# Nanobody mutations at the interface with an S1-like domain-containing protein

The target was an S1-like domain-containing protein from the PVC group.

Target sequence: MCKKEIIRLDAKVEGVISESVFRAVLANGHKLVAFAGRENKERACPIRLGDTIQVRMSPYDMSMGQIVWDSEIEANT

Starting nanobody, numbered sequentially: QVQLVESGGGLVQAGDSLRLACAASGITYKDYIWGWFRQAPGKEREYIARILNTVDKPYYADSVKGRYTISRDNAKNTAYLQMNSLKPEDTANYYCAAIAIEDYDPDGYDFAYWGQGTQVTVSS

In silico complex, binder last:
Amino acid sequence: MCKKEIIRLDAKVEGVISESVFRAVLANGHKLVAFAGRENKERACPIRLGDTIQVRMSPYDMSMGQIVWDSEIEANT
Amino acid sequence: QVQLVESGGGLVQAGDSLRLACAASGITYKDYIWGWFRQAPGKEREYIARILNTVDKPYYADSVKGRYTISRDNAKNTAYLQMNSLKPEDTANYYCAAIAIEDYDPDGYDFAYWGQGTQVTVSS
Repeated sequence: MCKKEIIRLDAKVEGVISESVFRAVLANGHKLVAFAGRENKERACPIRLGDTIQVRMSPYDMSMGQIVWDSEIEANT
Repeated sequence: QVQLVESGGGLVQAGDSLRLACAASGITYKDYIWGWFRQAPGKEREYIARILNTVDKPYYADSVKGRYTISRDNAKNTAYLQMNSLKPEDTANYYCAAIAIEDYDPDGYDFAYWGQGTQVTVSS
């Protein structure tokens, strides 16, 4: 719960579960569930099979990642 | 108004098994996460297991991995925690929790909805 560095990685969409939840795979073959946060739900609507997305993940639970967009990365502090 | 009610706690001997259940009402989210937490006397709350309603690929903390199994029955809006090979150090108040996946934050474990807890006591 302390200030831990969260991991940000690119993933490729390999399946659509719902409007905001996807199966994805990292470059090293690691599979995860990617999801859009509430504030980004509409930005996830155009995401399709084969798209590349960026996810933020805990290093202690890499089975799930929250989808982030470049503007969120630039605003990050 | 989501309500979660735990059941199945009790007093058992070391080495025994116990099955907890968490019944939910009022969940309207399509995609959500079940969590199990525990808090022993004088210790911080520990996040021990999680499962999504849509994907059968659970997460476990190292302290319980291999001994506990989380599952759910979506038709009954119920999550379960099967606890095997119980040890005295597993003695704690066990809480179920839920959150819509869109409200989940990977760098935090603040779930939106919580049960009242069920006590598990393991005697040596």

All structures and binding effects described here were predicted, not measured.

Step 1. The binder mutation Lys57Asn replaced a CDR2 lysine that had no stable contact with the target. Predicted binding was improved, and the variant became the parent. Asn57 packed against target Val33, probably because a short, neutral side chain settled there more readily than a long, charged one.

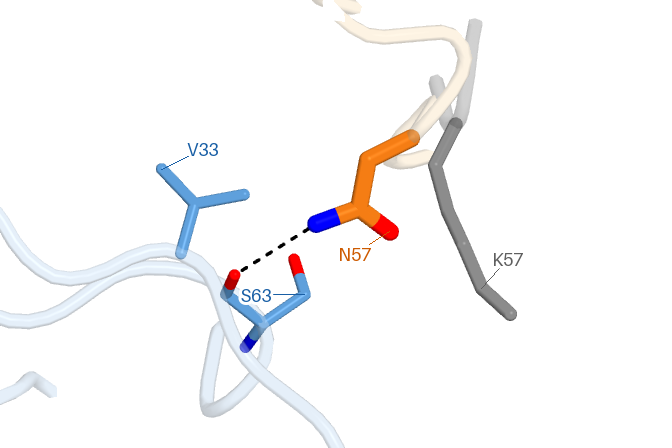
Lys57Asn beside target Val33 and Ser63, with the old side chain gray, the new one orange and target residues blue. Each close-up shows one of several predicted models, with close polar atoms joined by dashes; only those that persist from model to model count as bonds in the text.

Step 2. Thr54Val changed a CDR2 residue that grazed target Ile17, and Asp103Gln removed a CDR3 carboxylate paired with target Arg38. The variant ranked worse and was dropped. Val54 packed on Ile17, but Gln103 hardly reached Arg38. The lost salt bridge may have outweighed the added hydrophobic contact.

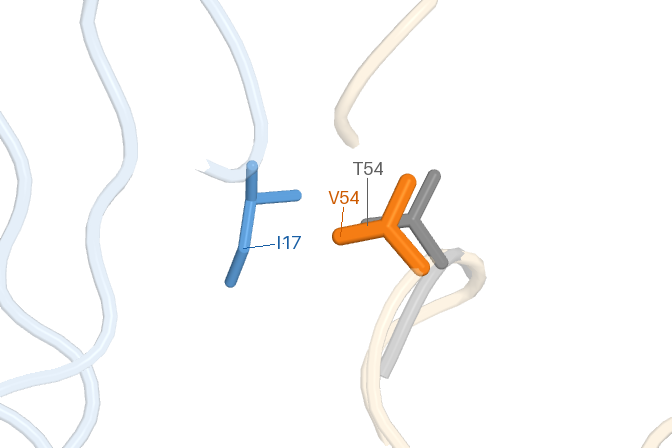
Thr54Val beside target Ile17.

Step 3. Ile33Val shortened a CDR1 side chain resting on target Met64, while Tyr59Glu replaced a CDR2 ring lying against target Asp61. Predicted binding was essentially unchanged, so the parent stayed. Val33 lost its contact, and Glu59 only brushed target Tyr60 and Asp61. In CDR3, Asp105 lost its salt bridge and Pro106 and Asp107 lost some packing. New hydrogen bonds from binder Tyr104 and Asp107 to target Asp61 and Ser58, respectively, may have compensated.

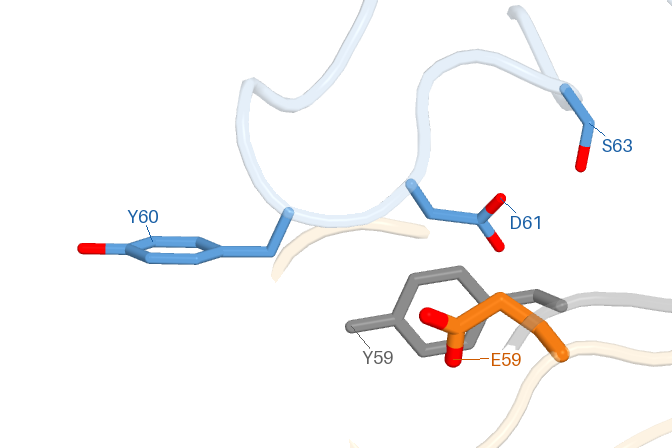
Tyr59Glu with target Tyr60, Asp61 and Ser63.

Step 4. Tyr29Ser altered a CDR1 residue with no lasting target contact, and Asn57Pro replaced the asparagine on target Val33. The calculation disfavored the pair, which was discarded. Neither new residue held a contact, although binder Glu102 gained packing on target Gly37. Proline may have cost both the Val33 contact and backbone freedom in CDR2, but Ser29 could also have contributed.

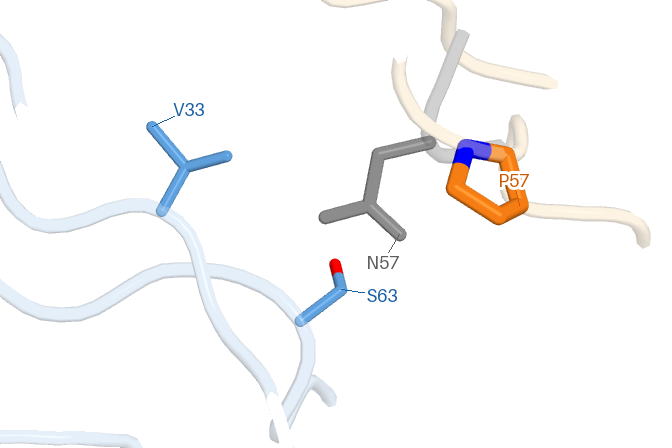
Asn57Pro near target Val33 and Ser63.

Step 5. Glu102Trp replaced a CDR3 residue that packed and formed salt bridges with target Arg38 and Lys41. Asp107Glu lengthened an acid that touched target Ile6 and paired with Arg56. The variant ranked about level with the parent, which was retained. Trp102 kept a backbone-to-backbone hydrogen bond with Arg38 and packed on Gly37, Arg38 and Lys41. Glu107 preserved the old contacts and added packing on Arg56. Broader packing plausibly offset the lost charge pairs.

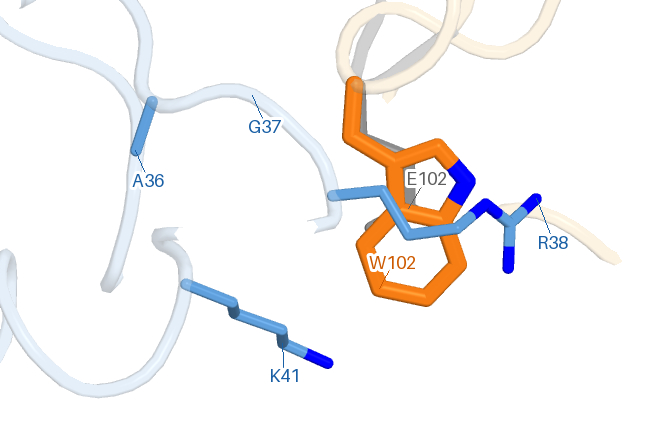
Glu102Trp with target Ala36, Gly37, Arg38 and Lys41.

Step 6. Asp31Asn neutralized a CDR1 residue that hydrogen-bonded to target Ser18 and packed on Val21. Ile101Met changed a CDR3 residue touching target Val21, Phe35 and Met64. Predicted binding was weaker, and neither mutation was kept. Asn31 retained both contacts, whereas Met101 lost Met64, suggesting that a flexible, unbranched chain fitted this hydrophobic patch less well.

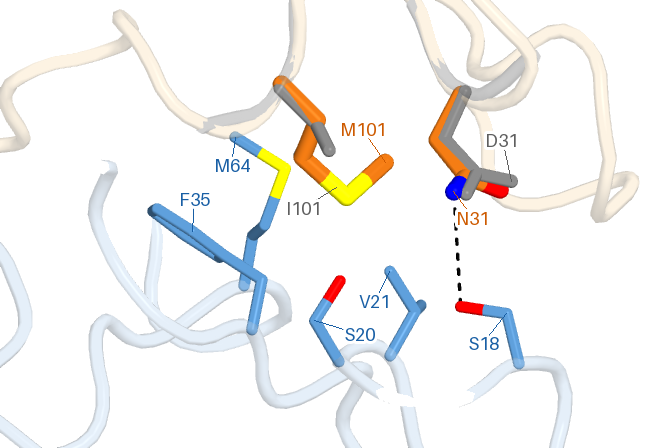
Ile101Met and Asp31Asn with target Ser18, Val21, Phe35 and Met64.

Step 7. The same positions, facing target Ser18 and the hydrophobic patch, received Asp31Glu and Ile101Val. The model found no appreciable difference, and the parent stood. Glu31 reproduced the aspartate's contacts, while Val101 gave up Val21 but held Phe35 and Met64. Comparison with step 6 suggested that reaching Met64 mattered more than reaching Val21.

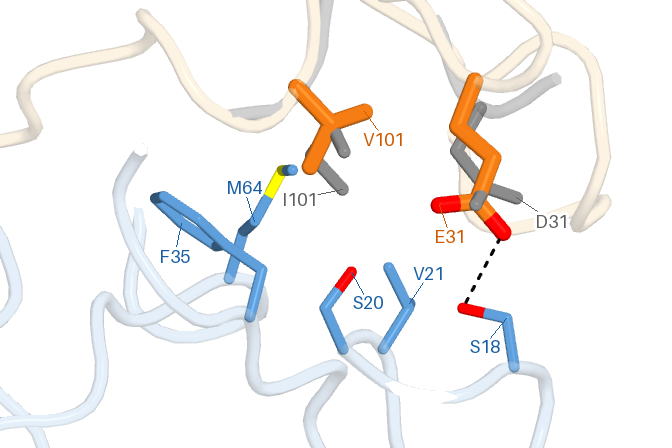
Ile101Val and Asp31Glu with target Ser18, Val21, Phe35 and Met64.

Step 8. Asn57Ser shortened the residue on target Val33, and Ile101Met again replaced the isoleucine on the hydrophobic patch. This variant was far less likely to bind, by the model, and was set aside. Ser57 left Val33 and only skimmed target Arg23, while Met101 again missed Met64. The two packing losses may have compounded each other.

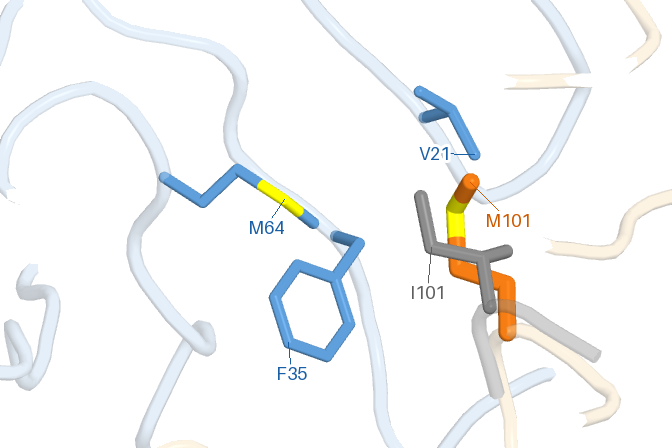
Ile101Met against target Val21, Phe35 and Met64.

Step 9. Val55Gln made a CDR2 residue on target Ile17 and Val33 polar, and Pro106Leu replaced a CDR3 proline on target Phe35 and Gln66. Predicted binding was greatly reduced, leaving the parent in place. Leu106 kept the proline's contacts and added Arg56, but Gln55 made no stable contact. Binder Asp31 and Tyr59 also disengaged, although binder Asp56 gained a salt bridge to target Arg23. Losing a hydrophobic anchor, the proline's rigidity or both may have shifted the nanobody.

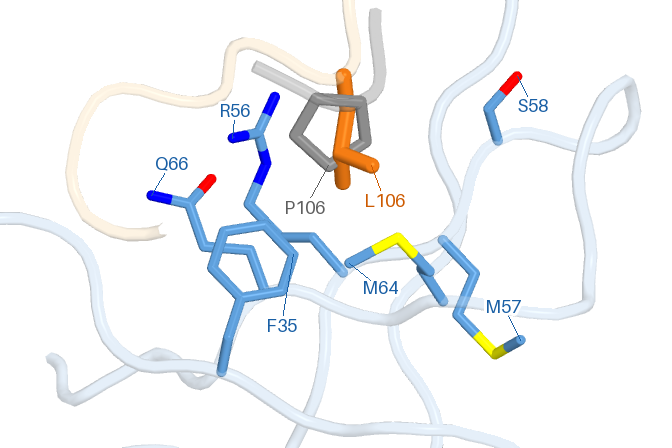
Pro106Leu with target Phe35, Arg56 and Gln66.

Step 10. Ile33Gln and Pro106Ser put polar side chains where the binder had packed on target Met64 and on Phe35 and Gln66, respectively. The variant ranked far worse and was not pursued. Gln33 scarcely touched Met64, Ser106 made only glancing contacts, and binder Ile101 also lost Met64. The polar replacements probably left the hydrophobic patch poorly covered.

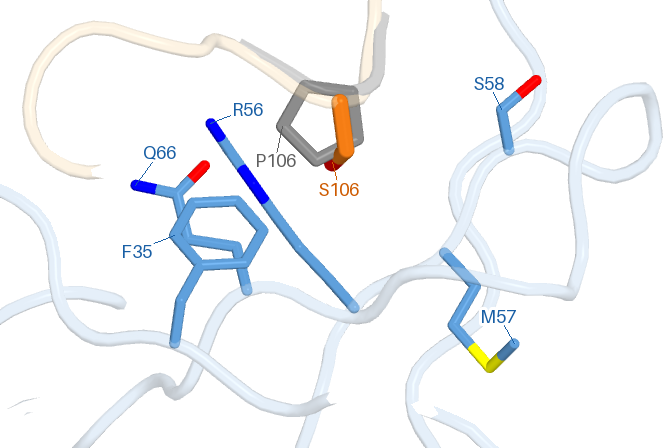
Pro106Ser with target Phe35, Arg56, Ser58 and Gln66.

Step 11. Glu102Phe removed the acid paired with target Arg38 and Lys41, and Tyr104Asp replaced a CDR3 ring on target Phe35 and Met64. The calculation strongly disfavored the combination, and the parent was kept. The variant could not be placed reliably on the target. Since an aromatic residue at 102 had been tolerated in step 5, the likelier cause was the charge introduced against the hydrophobic patch.

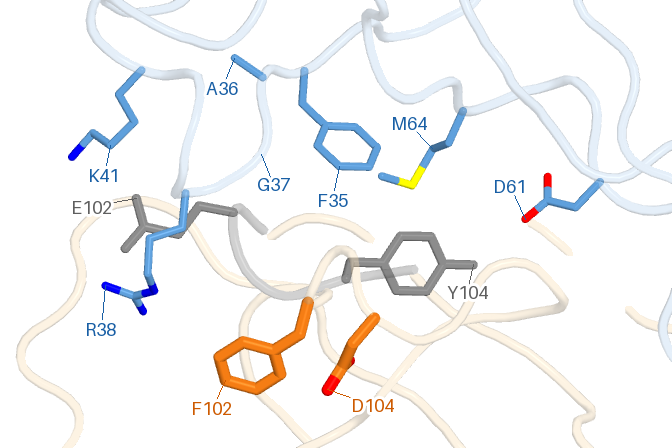
Glu102Phe and Tyr104Asp laid onto the parent's pose, with target Phe35, Arg38, Lys41 and Met64.

Step 12. Arg50Lys changed a CDR2 residue that formed a salt bridge with target Asp61, hydrogen-bonded to Ser63 and packed on Met64. Asp107Ala removed the acid contacting target Ile6 and Arg56. Predicted binding was stronger, and both mutations entered the parent. Lys50 kept the arginine's contacts, Ala107 touched the target only lightly, and binder Leu52 and Tyr104 lost Met64. The contacts did not explain the gain, but the salt bridge at 107 appeared dispensable.

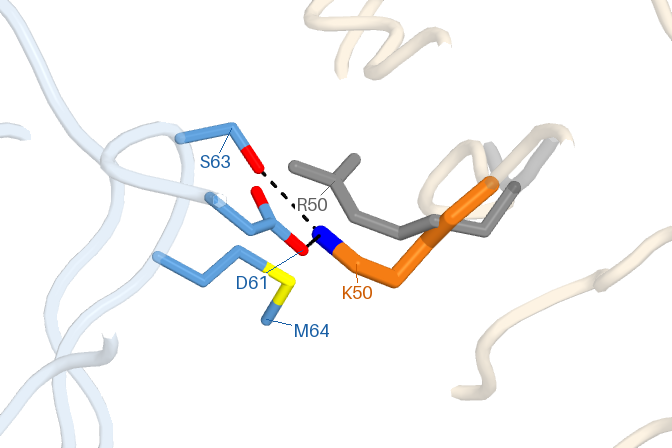
Arg50Lys with target Asp61, Ser63 and Met64.

Step 13. Thr54Gly alone removed the side chain that grazed target Ile17. Predicted binding was reduced, so the threonine stayed. Gly54 held no contact, binder Leu52 lost packing on target Val33, and binder Asp31 lost Ser18 and Val21. These wider changes suggested that glycine loosened CDR2 and disturbed the neighboring loop.

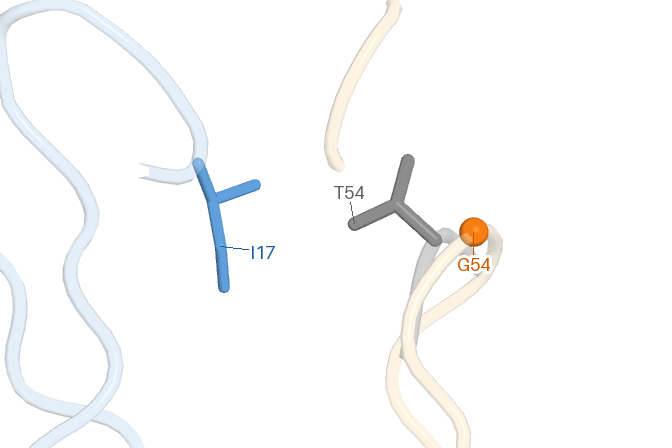
Thr54Gly beside target Ile17.

Step 14. Ile101Val trimmed the residue on target Val21, Phe35 and Met64, and Asp105Arg reversed a CDR3 charge paired with target Arg56. The variant ranked better and became the parent. Val101 held Phe35 and Met64, and Arg105 formed a salt bridge with target Glu39. Binder Pro106 moved from Phe35 to Arg56, and Ala107 replaced binder Tyr109 against target Lys4. Because Ile101Val had brought no gain in step 7, the new charge pair was the likelier contributor, though it was not tested alone.

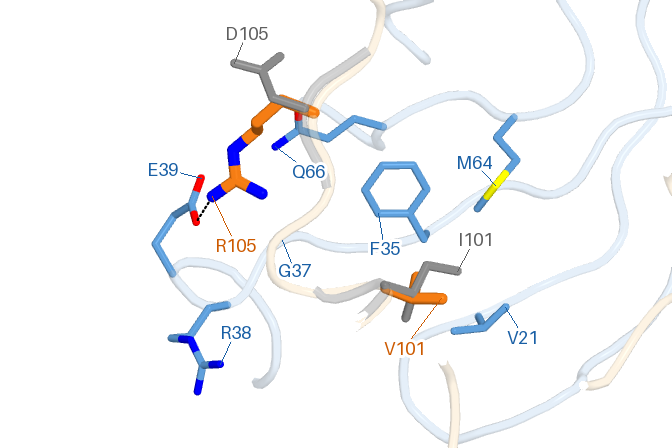
Ile101Val and Asp105Arg with target Val21, Phe35, Glu39 and Met64.

Step 15. Asp31Ile removed the group hydrogen-bonded to target Ser18, and Asp103Ala removed the partner of target Arg38. By the model, the variant was much less likely to bind, and it was discarded. No dependable binding arrangement emerged. Losing polar anchors in two loops was a plausible cause, although their effects could not be separated.

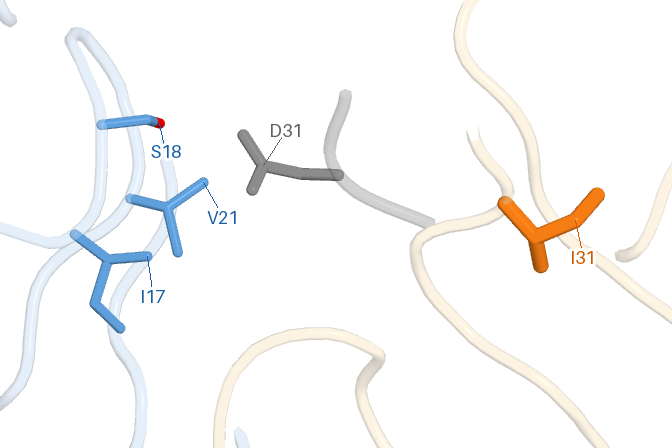
Asp31Ile laid onto the parent's pose, with target Ile17, Ser18 and Val21.

Step 16. Lys50Arg and Arg105Asp restored the starting residues at the positions paired with target Asp61 and Glu39, respectively. The reversion ranked worse and was not adopted. Arg50 made the same contacts as lysine, while Asp105 returned to target Arg56. Nearby packing rearranged, and binder framework residue Glu44 lost a hydrogen bond to the backbone of target Met1. The result supported Lys50 and Arg105 jointly without showing which mattered more.

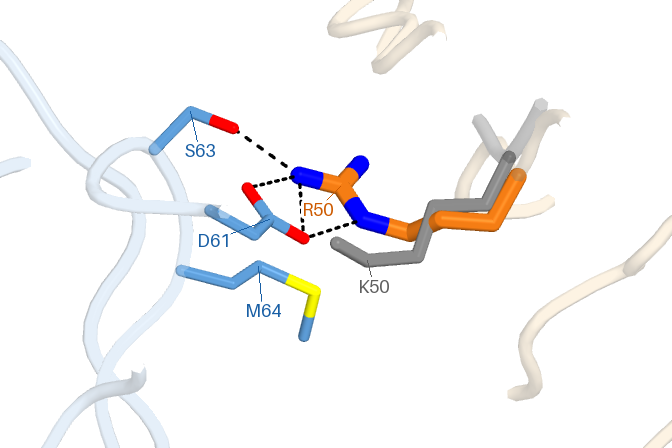
Lys50Arg with target Asp61, Ser63 and Met64.

The best design came from step 14 and carried Arg50Lys, Lys57Asn, Ile101Val, Asp105Arg and Asp107Ala. It ranked far better than the starting nanobody, and its interface was predicted with confidence.

Final sequence: QVQLVESGGGLVQAGDSLRLACAASGITYKDYIWGWFRQAPGKEREYIAKILNTVDNPYYADSVKGRYTISRDNAKNTAYLQMNSLKPEDTANYYCAAIAVEDYRPAGYDFAYWGQGTQVTVSS

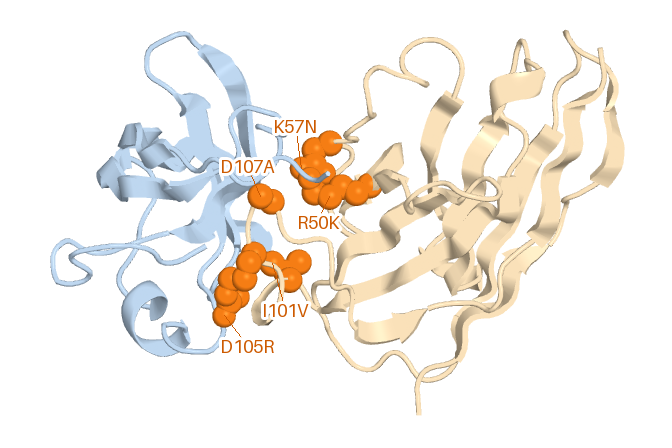
The final complex, with the target pale blue, the binder pale orange and side chains that differ from the start as orange spheres.

Overall, the predictions favored hydrophobic cover for target Phe35 and Met64, supplied by a branched residue at binder 101, an aromatic ring at 104 and isoleucine at 33, with proline alongside at 106. Target Ile17 and Val33 were well served by binder Val55, with Leu52 and Asn57 also on Val33. In the final model, Asn57 additionally hydrogen-bonded to the backbone of target Ser63.

Around this core, the calculation favored complementary charges: binder Lys50 for target Asp61, Arg105 for Glu39, and acids at 102 and 103 for Arg38 and Lys41. It also favored a hydrogen-bonding residue at binder 31 for target Ser18. Position 107 needed no charge, and 102 tolerated tryptophan.

Disfavored variants carried glycine at binder 54, methionine at 101, proline or serine at 57, glutamine at 33 or 55, leucine or serine at 106, isoleucine at 31, a neutral residue at 103 or aspartate at 104. Of these substitutions to avoid, only the glycine was tested alone, so the others remained less certain.